# Editing an antibody Fv against a Knr4/Smi1-like protein

The target is a Knr4/Smi1-like domain-containing protein from Eubacteriales: MSKITALLQKMKSLCNSNNGKDTFNSPVTAEEISDWEIAHNVKLCDELKEFYLFSNGMNLRIYFSTFNICPFEKITFREGGLLGYGEFEGYMKIGDFVGDGSIICIDRNYHVCCIFEGDAEITKCSLTELIERELEHLEEKIEYRK

The starting binder is an antibody Fv: VH: QVQLQHSGGGLEQPGGSLRISCAASGFDIDNYHMSWVRQAPGKGLQWVSTIKRPIGYLHYADSVRGRFTVSRDTSKNMVYLQMNSLRVEDTALYYCVKRETGSSFWGQGTLVTVSS VL: DIQMTQSPATLSVSPGETVTLSCRASQSVNKYLAWYRHKAGQAPMILVSGASNLLSGAPARFSGSGYGTEFTLTITSLQSEDFAVYYCLQTQKSPYTFGQGTKVEVK

The two are predicted to dock like this:
């Protein structure tokens, strides 16, 4: 079992125990992911595929702190239009933090990048590391609310 | 109702240290970029530091890098600015700022005075 | 760091006039430019974000425009609360930087 899958299982259990049963969705199949990749001429990184094989998106809402990953079919690409401001060309938008409007992207090098207005931060971390830190943060908040 | 309550300002001598604080109510500081902005007497606004909502990103103006540390305390919903190796030039009114895309909310500020 | 230069430094005008303030960036900040009004004794108030997006709490007499390196704020029919210092702020790249300010004062 991959590390990201183990973390997601723990997060789901935590959410179910804290009025967050609606956080996760039905899994996507590998065939659905492959068909989507072909239709859009794009490849998802392994961690993101593992995420969607676990759940088609996520809406983390158990303590006003909200963290969303969109359903795989709603992934958008930062080429042209609002998403195509040249400084972020080729970035893949996969989610957001509810609150300040930061968006979560995967950059051209498959790193997690959080964008607030024009300011992009390459966290030099994987999606697995992001999930791990958010899980730790949520555990802390849940403990303090008790 | 969003509020930002400042504390910890005051008088310090050059080379000294001071921590200023910003208590947030009406929102969770972990959901926002939180910043410090200062205004020295007779001067314009200067962005001092930001603690970004995403993991661990801290940003500092060149003039304070290595001397100031921004941090937050999730359990108390507080933002801090630890100011070390203070200089006379650090004398200013310091604002705590809640940032979001297309908006910001500013506290009333706290005065820090550095003089011999 | 991206340098922001505002002009004029000071503008003396009468209530009811229309004014235009300028802000120039040392390199492109795309649309990531905000305008603030700062009255003495009060916290700064954001008026415009994203170069041209008027915030819901800001009076309709304010409008912003620009892209890249050149930006303007227009204030129509100045009111008494508009005699203040105005700052542009770029948020294209950390560290975020303000212009030096334009003081709008009563003639």
């Amino acid at each position: 079992m991959s590390k990201i899958t183990a973390l997601l299982q723990k997060m789901k259990s935590l959410c179910n125990s804290n009025n967050g049963k609606d956080t996760f969705n039905s899994p996507v199949t590998a065939e659905e992911i492959s068909d989507w990749e072909i239709a859009h001429n794009v490849k998802l990184c392994d961690e993101l595929k593992e995420f969607y094989l676990f759940s088609n998106g996520m809406n983390l809402r158990i303590y006003f702190s909200t963290f969303n990953i969109c359903p795989f079919e709603k992934i958008t690409f930062r080429e042209g239009g609002l998403l195509g401001y040249g400084e972020f060309e080729g970035y893949m938008k996969i989610g957001d933090f509810v609150g300040d409007g930061s968006i979560i992207c995967i950059d051209r090098n498959y790193h997690v990048c959080c964008i607030f207005e024009g300011d992009a931060e390459i966290t030099k971390c994987s999606l697995t590391e992001l999930i791990e830190r958010e899980l730790e943060h949520l555990e802390e908040k849940i403990e303090y609310r008790k | 109702q969003v509020q930002l309550q400042h504390s910890g300002g005051g008088l310090e001598q050059p080379g000294g240290s001071l921590r200023i604080s910003c208590a947030a109510s009406g929102f969770d500081i972990d959901n926002y970029h939180m910043s410090w902005v200062r205004q020295a007497p007779g001067k314009g606004l200067q962005w001092v530091s930001t603690i970004k909502r995403p993991i661990g990103y801290l940003h500092y103006a060149d003039s304070v890098r290595g001397r100031f540390t921004v941090s937050r305390d999730t359990s108390k919903n507080m933002v801090y600015l630890q100011m070390n190796s203070l200089r006379v030039e650090d004398t200013a009114l310091y604002y705590c700022v809640k940032r979001e895309t297309g908006s910001s909310f500013w506290g009333q500020g706290t005065l820090v005075t550095v003089s011999s | 760091d991206i340098q922001m230069t505002q002009s004029p430094a000071t503008l003396s005008v009468s209530p009811g006039e229309t004014v235009t303030l300028s802000c120039r960036a040392s390199q492109s900040v795309n649309k990531y430019l905000a305008w603030y009004r700062h009255k003495a004794g009060q916290a700064p108030m954001i008026l415009v974000s994203g170069a041209s997006n008027l915030l819901s709490g800001a009076p309709a007499r304010f409008s912003g425009s620009g892209y890249g390196t050149e930006f303007t704020l227009t204030i129509t029919s100045l009111q008494s609360e508009d005699f203040a210092v105005y700052y542009c702020l770029q948020t294209q790249k950390s560290p975020y930087t303000f212009g030096q300010g334009t003081k709008v004062e009563v003639k």

Binder residues are marked HC (heavy chain) or LC (light chain), and unmarked residues belong to the target. Numbering runs sequentially along each chain, without an antibody numbering scheme. All structures and shifts in binding here come from computation, not experiment.

In the starting model, CDR-H1 and CDR-H3 meet the target loop around Asp100. CDR-H3 and the light chain hold a second acidic loop, from Glu117 to Asp119. The heavy chain also touches the strand residues Phe97 and Phe116 and a helix bearing Arg133, His137 and Lys141. Each mutant is compared with the baseline, meaning the best design so far.

## LC Tyr32 to Trp and LC Ser94 to His

LC Tyr32, in CDR-L1, rests against Glu117 and Gly118, while LC Ser94, in CDR-L3, hydrogen-bonds to Asp119. With Trp and His in their places, the mutant is a better predicted binder and becomes the baseline.

LC Trp32 keeps both contacts and also reaches Leu82, and LC His94 preserves the bond to Asp119. Elsewhere, HC Asn31 loses its bond to the Phe64 backbone. The larger ring may bury more nonpolar surface, but neither edit can be credited alone.

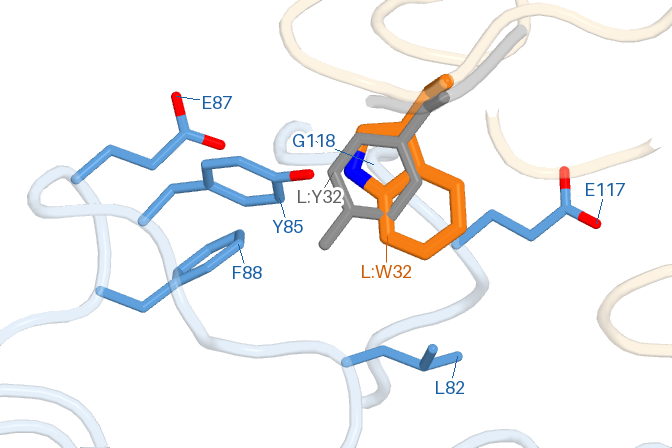
LC Tyr32 to Trp near Leu82, Glu117 and Gly118, with the old side chain gray, the new one orange and target residues blue. Here and below, any dashes link polar atoms that lie close in one sampled model; the discussion ignores those that don't recur across predictions.

## HC Arg53 to Tyr

In this baseline, HC Arg53 of CDR-H2 lies against His137 and hydrogen-bonds to it. Changing it to Tyr is predicted to be advantageous, and the edit is carried forward.

HC Tyr53 stays against His137 and bonds to the Arg133 backbone. New hydrogen bonds also link HC Asn31 to Ser65 and LC Gln92 to Asp119, although two packing contacts elsewhere disappear. A neutral ring probably suits the neighborhood of Arg133 better than another positive charge.

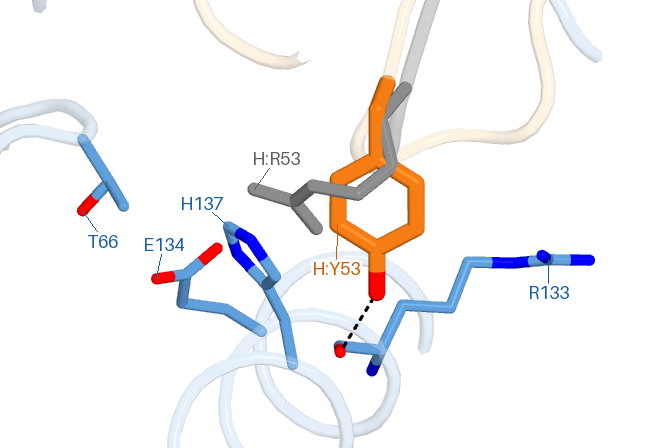
HC Arg53 to Tyr, with Thr66, Arg133, Glu134 and His137.

## LC Asn30 to Thr

LC Asn30, in CDR-L1, only grazes Glu87 at this stage. The Thr mutant ranks about the same, so the baseline stands.

LC Thr30 makes no consistent contact with the target. Such a marginal position seems to have little to lose.

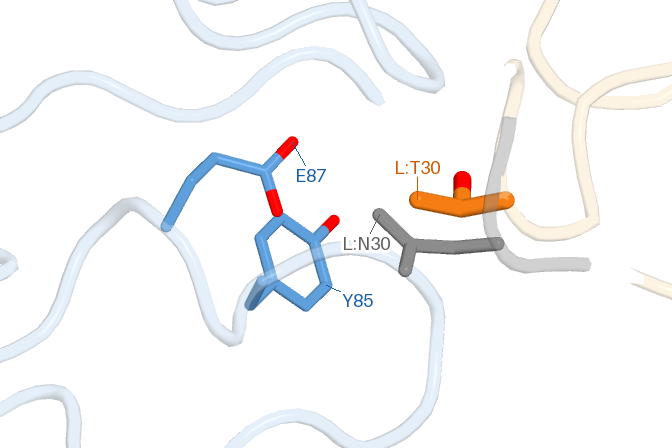
LC Asn30 to Thr, with Tyr85 and Glu87.

## HC Tyr53 to Trp and LC Trp32 to Tyr

HC Tyr53, which touches His137 and bonds to the Arg133 backbone, becomes Trp. LC Trp32, lying on Glu117 and Gly118, returns to Tyr. This mutant ranks higher, and both edits enter the baseline.

HC Trp53 leans on Arg133, and LC Tyr32 retains both loop contacts. HC Pro54 gains packing with Leu130 and HC Thr74 a backbone bond to Lys141, while two contacts with Glu117 and Asp119 are lost elsewhere. An indole can pair favorably with arginine and may help seat CDR-H2, though its effect cannot be separated from the reversion.

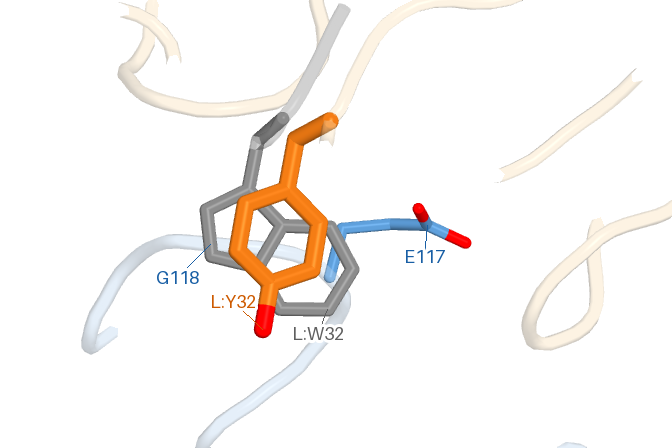
LC Trp32 to Tyr, beside Glu117 and Gly118.

## HC Tyr32 to Phe and LC Gln92 to Arg

HC Tyr32, in CDR-H1, covers Gly99 and Asp100, and LC Gln92, in CDR-L3, bonds to the Gly118 backbone. Substituting Phe and Arg gives a poorer predicted binder, which is set aside.

HC Phe32 preserves the packing, but LC Arg92 loses the bond and merely brushes Asp119 and Ala120. That lost bond is a plausible cause, although the missing tyrosine hydroxyl could also matter.

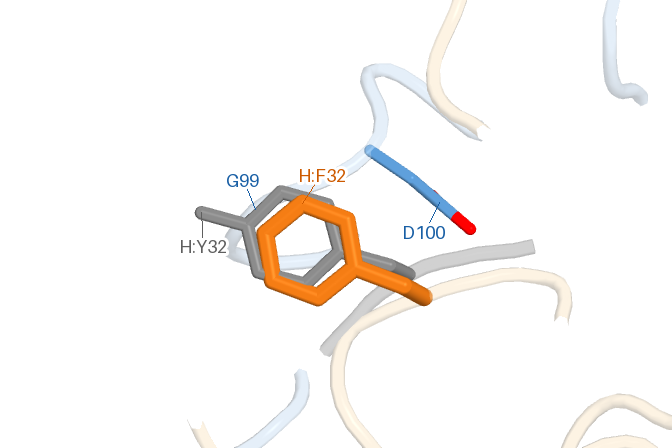
HC Tyr32 to Phe, beside Gly99 and Asp100.

## HC Arg99 to Tyr

HC Arg99, in CDR-H3, lies against Phe116 and forms a salt bridge with Glu117. Replacing it with Tyr is predicted to be damaging, so Arg stays.

HC Tyr99 still touches Phe116, but a neutral ring cannot form the salt bridge. The positive charge appears to be valuable beside this acidic loop.

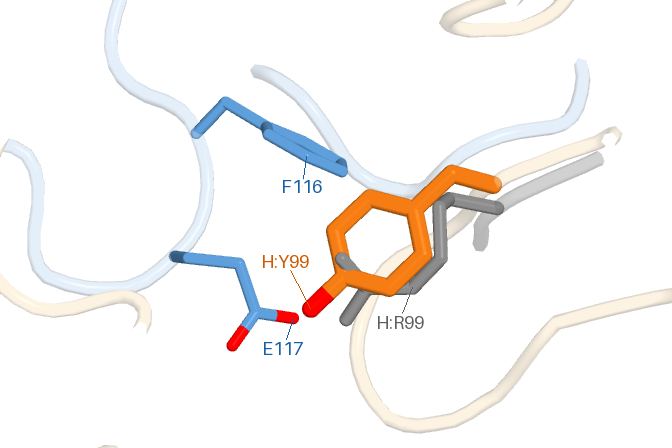
HC Arg99 to Tyr, with Phe116 and Glu117.

## HC Gly56 to Ala

HC Gly56, in CDR-H2, has only glancing contact with Thr123 and Arg133. Ala is predicted to be tolerated, with no clear gain, and is not adopted.

The added methyl meets Arg133. Nearby, HC Trp53 gains contact with His137 and HC Tyr57 bonds to Glu121, but HC Pro54 leaves Phe67 and HC Arg99 leaves Phe116. The gains and losses may simply cancel.

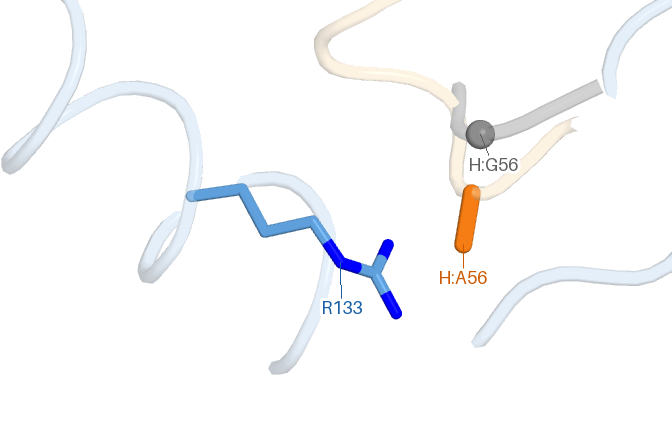
HC Gly56 to Ala, beside Arg133.

## LC Tyr96 to Val

LC Tyr96, in CDR-L3, lightly touches Phe116, Glu117 and Glu121. With Val here the mutant ranks lower, and the edit is dropped.

LC Val96 has no lasting contact with the target. The lost contacts are so faint that they do not readily explain the result.

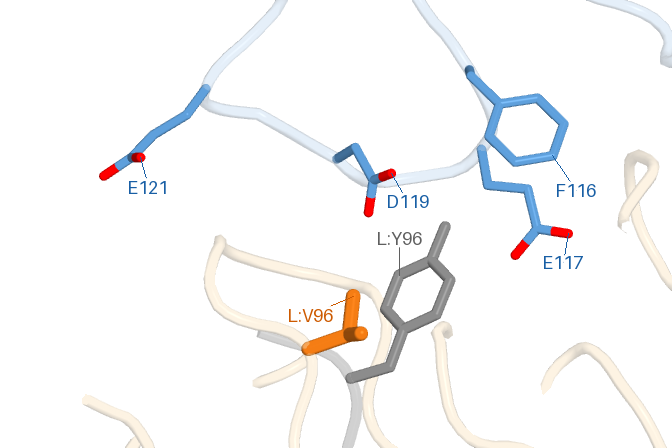
LC Tyr96 to Val, with Phe116, Glu117, Asp119 and Glu121.

## HC Ile55 to Asn and LC Tyr96 to Phe

HC Ile55, in CDR-H2, nestles among Phe97, Val112, Cys113, Cys114 and Thr123, and its backbone bonds to Arg133. It becomes Asn, while the lightly engaged LC Tyr96 becomes Phe. The result is a far poorer predicted binder, and neither edit is kept.

HC Asn55 retains only Phe97 and Cys114, and its neighbor HC Pro54 loses Phe67 and Leu130. LC Phe96 just skims Asp119. A polar amide in a largely hydrophobic patch probably unseats CDR-H2, though the light-chain edit may share the blame.

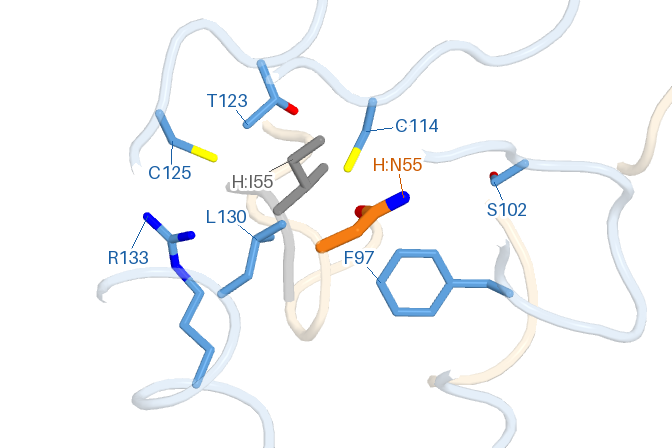
HC Ile55 to Asn, with Phe97, Cys114, Thr123, Leu130 and Arg133.

## HC Asp30 to Tyr and LC Tyr32 to Arg

HC Asp30, in CDR-H1, touches and hydrogen-bonds to His137, while LC Tyr32 covers Glu117 and Gly118. Changing them to Tyr and Arg is predicted to be damaging, leaving the baseline as it is.

HC Tyr30 contacts Thr66 and His137 and bonds to the Arg133 backbone. LC Arg32 shifts to Tyr85, Asp119 and Ala120 and forms a salt bridge with Glu87. However, HC Asn31 lets go of Val98 and Asp100, and HC Trp53 of Arg133. The new contacts apparently fail to repay those they displace.

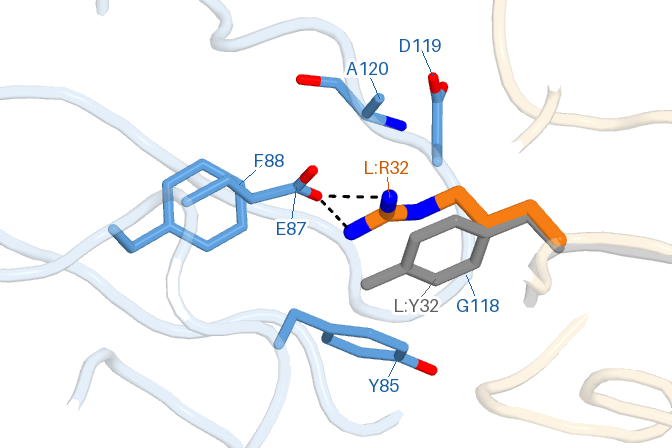
LC Tyr32 to Arg near Tyr85, Glu87, Asp119 and Ala120, with the old binder laid onto the new pose.

## HC Asn31 to Asp and LC Gln92 to Arg

HC Asn31, in CDR-H1, touches Val98 and shares a backbone hydrogen bond with Asp100. It becomes Asp, and LC Gln92, bonded to Gly118, again becomes Arg. The mutant ranks lower and is discarded.

HC Asp31 keeps both contacts, whereas LC Arg92 again forfeits its bond. The recurring loss casts suspicion on the light-chain edit, but a new negative charge near Asp100 could also be costly.

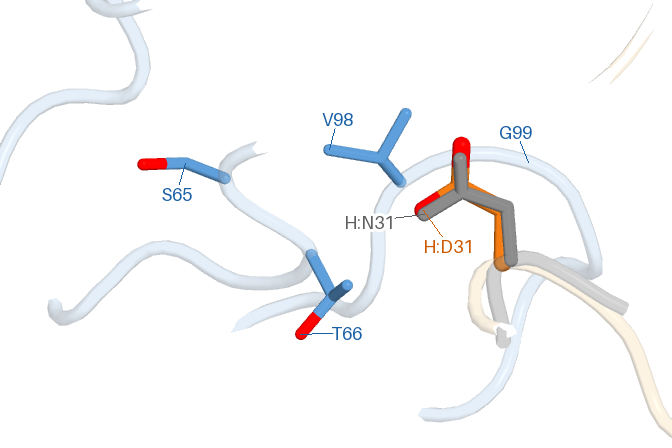
HC Asn31 to Asp, with Ser65, Thr66, Val98 and Gly99.

## LC Tyr32 to Val

LC Tyr32, which spans Glu117 and Gly118, is now edited alone. Val makes a poorer predicted binder, so Tyr remains.

LC Val32 reaches only Gly118. Both Tyr and Trp cover the two residues, suggesting that a broad ring fits this loop better than a short, branched side chain.

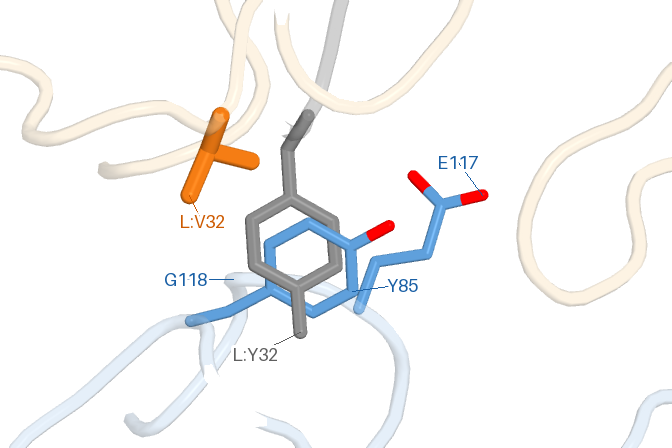
LC Tyr32 to Val, with Tyr85, Glu117 and Gly118.

## HC Tyr57 to Phe and LC Tyr96 to Asn

HC Tyr57, in CDR-H2, lies on Glu121 and Thr123, and LC Tyr96 grazes Phe116, Glu117 and Glu121. With Phe and Asn substituted, the mutant ranks about level with the baseline and does not replace it.

HC Phe57 packs as before, so the hydroxyl seems dispensable. LC Asn96 loses touch with the target, as Val did, yet no net penalty appears. Either Val is particularly awkward there or HC Phe57 compensates; the contacts do not settle it.

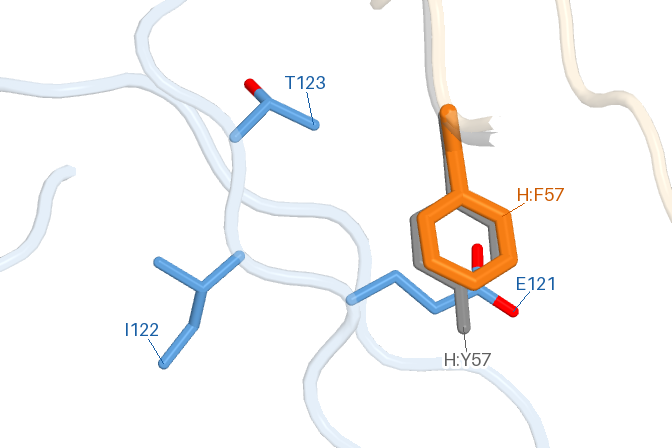
HC Tyr57 to Phe, with Glu121, Ile122 and Thr123.

## HC His33 to Asn and LC Gln92 to Tyr

HC His33, in CDR-H1, hydrogen-bonds to Asp100 and Glu121 and sits against Phe116 and Glu121. It becomes Asn, while LC Gln92, the partner of Gly118, becomes Tyr. Together the edits are predicted to be damaging, and neither is retained.

HC Asn33 keeps Phe116 and its backbone bond to Asp100 but loses both side-chain bonds. LC Tyr92 gives up Gly118 and scarcely reaches Ala120. Lost hydrogen bonds at either position could account for the decline.

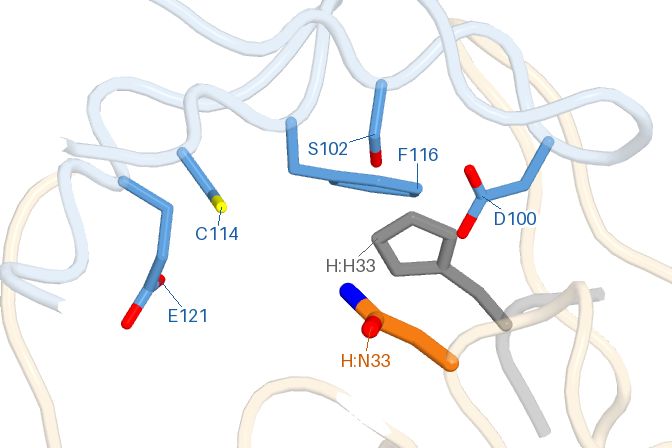
HC His33 to Asn, with Asp100, Phe116 and Glu121.

## The resulting design

The best design overall is: VH: QVQLQHSGGGLEQPGGSLRISCAASGFDIDNYHMSWVRQAPGKGLQWVSTIKWPIGYLHYADSVRGRFTVSRDTSKNMVYLQMNSLRVEDTALYYCVKRETGSSFWGQGTLVTVSS VL: DIQMTQSPATLSVSPGETVTLSCRASQSVNKYLAWYRHKAGQAPMILVSGASNLLSGAPARFSGSGYGTEFTLTITSLQSEDFAVYYCLQTQKHPYTFGQGTKVEVK

It differs from the start by HC Arg53 to Trp and LC Ser94 to His. It is a far better predicted binder, and its interface is modelled with confidence. In this complex, LC His94 touches and hydrogen-bonds to Glu121.

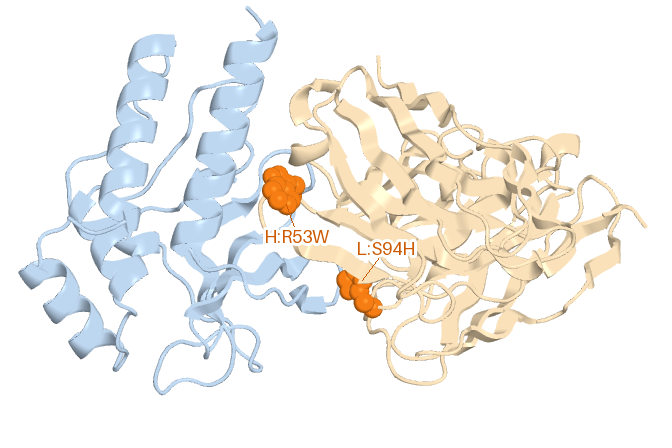
The whole final complex, with the target pale blue, the binder pale orange and the changed side chains, HC Trp53 and LC His94, as orange spheres.

## What this target wants from a binder

The predictions favor a hydrophobic CDR-H2, with HC Pro54 and HC Ile55 on the patch around Phe67, Phe97, Cys114 and Leu130. Beside them, they favor an aromatic at HC position 53, against the helix bearing Arg133.

At the acidic loops, they favor a positive HC Arg99 for Glu117 and a ring at LC position 32. The best model also has HC His33 bridging Asp100 and Glu121, LC Gln92 bonding to Gly118 and LC His94 meeting Glu121, although none of these is tested alone. Backbone bonds from CDR-H1 and CDR-H3 hold Asp100.

The predictions argue against adding polarity at HC position 55, removing the charge at HC position 99, shrinking LC Tyr32, or placing Arg or Tyr at LC position 92, with the first and last points resting on paired edits. LC position 30 and HC positions 56 and 57 appear to accept conservative changes.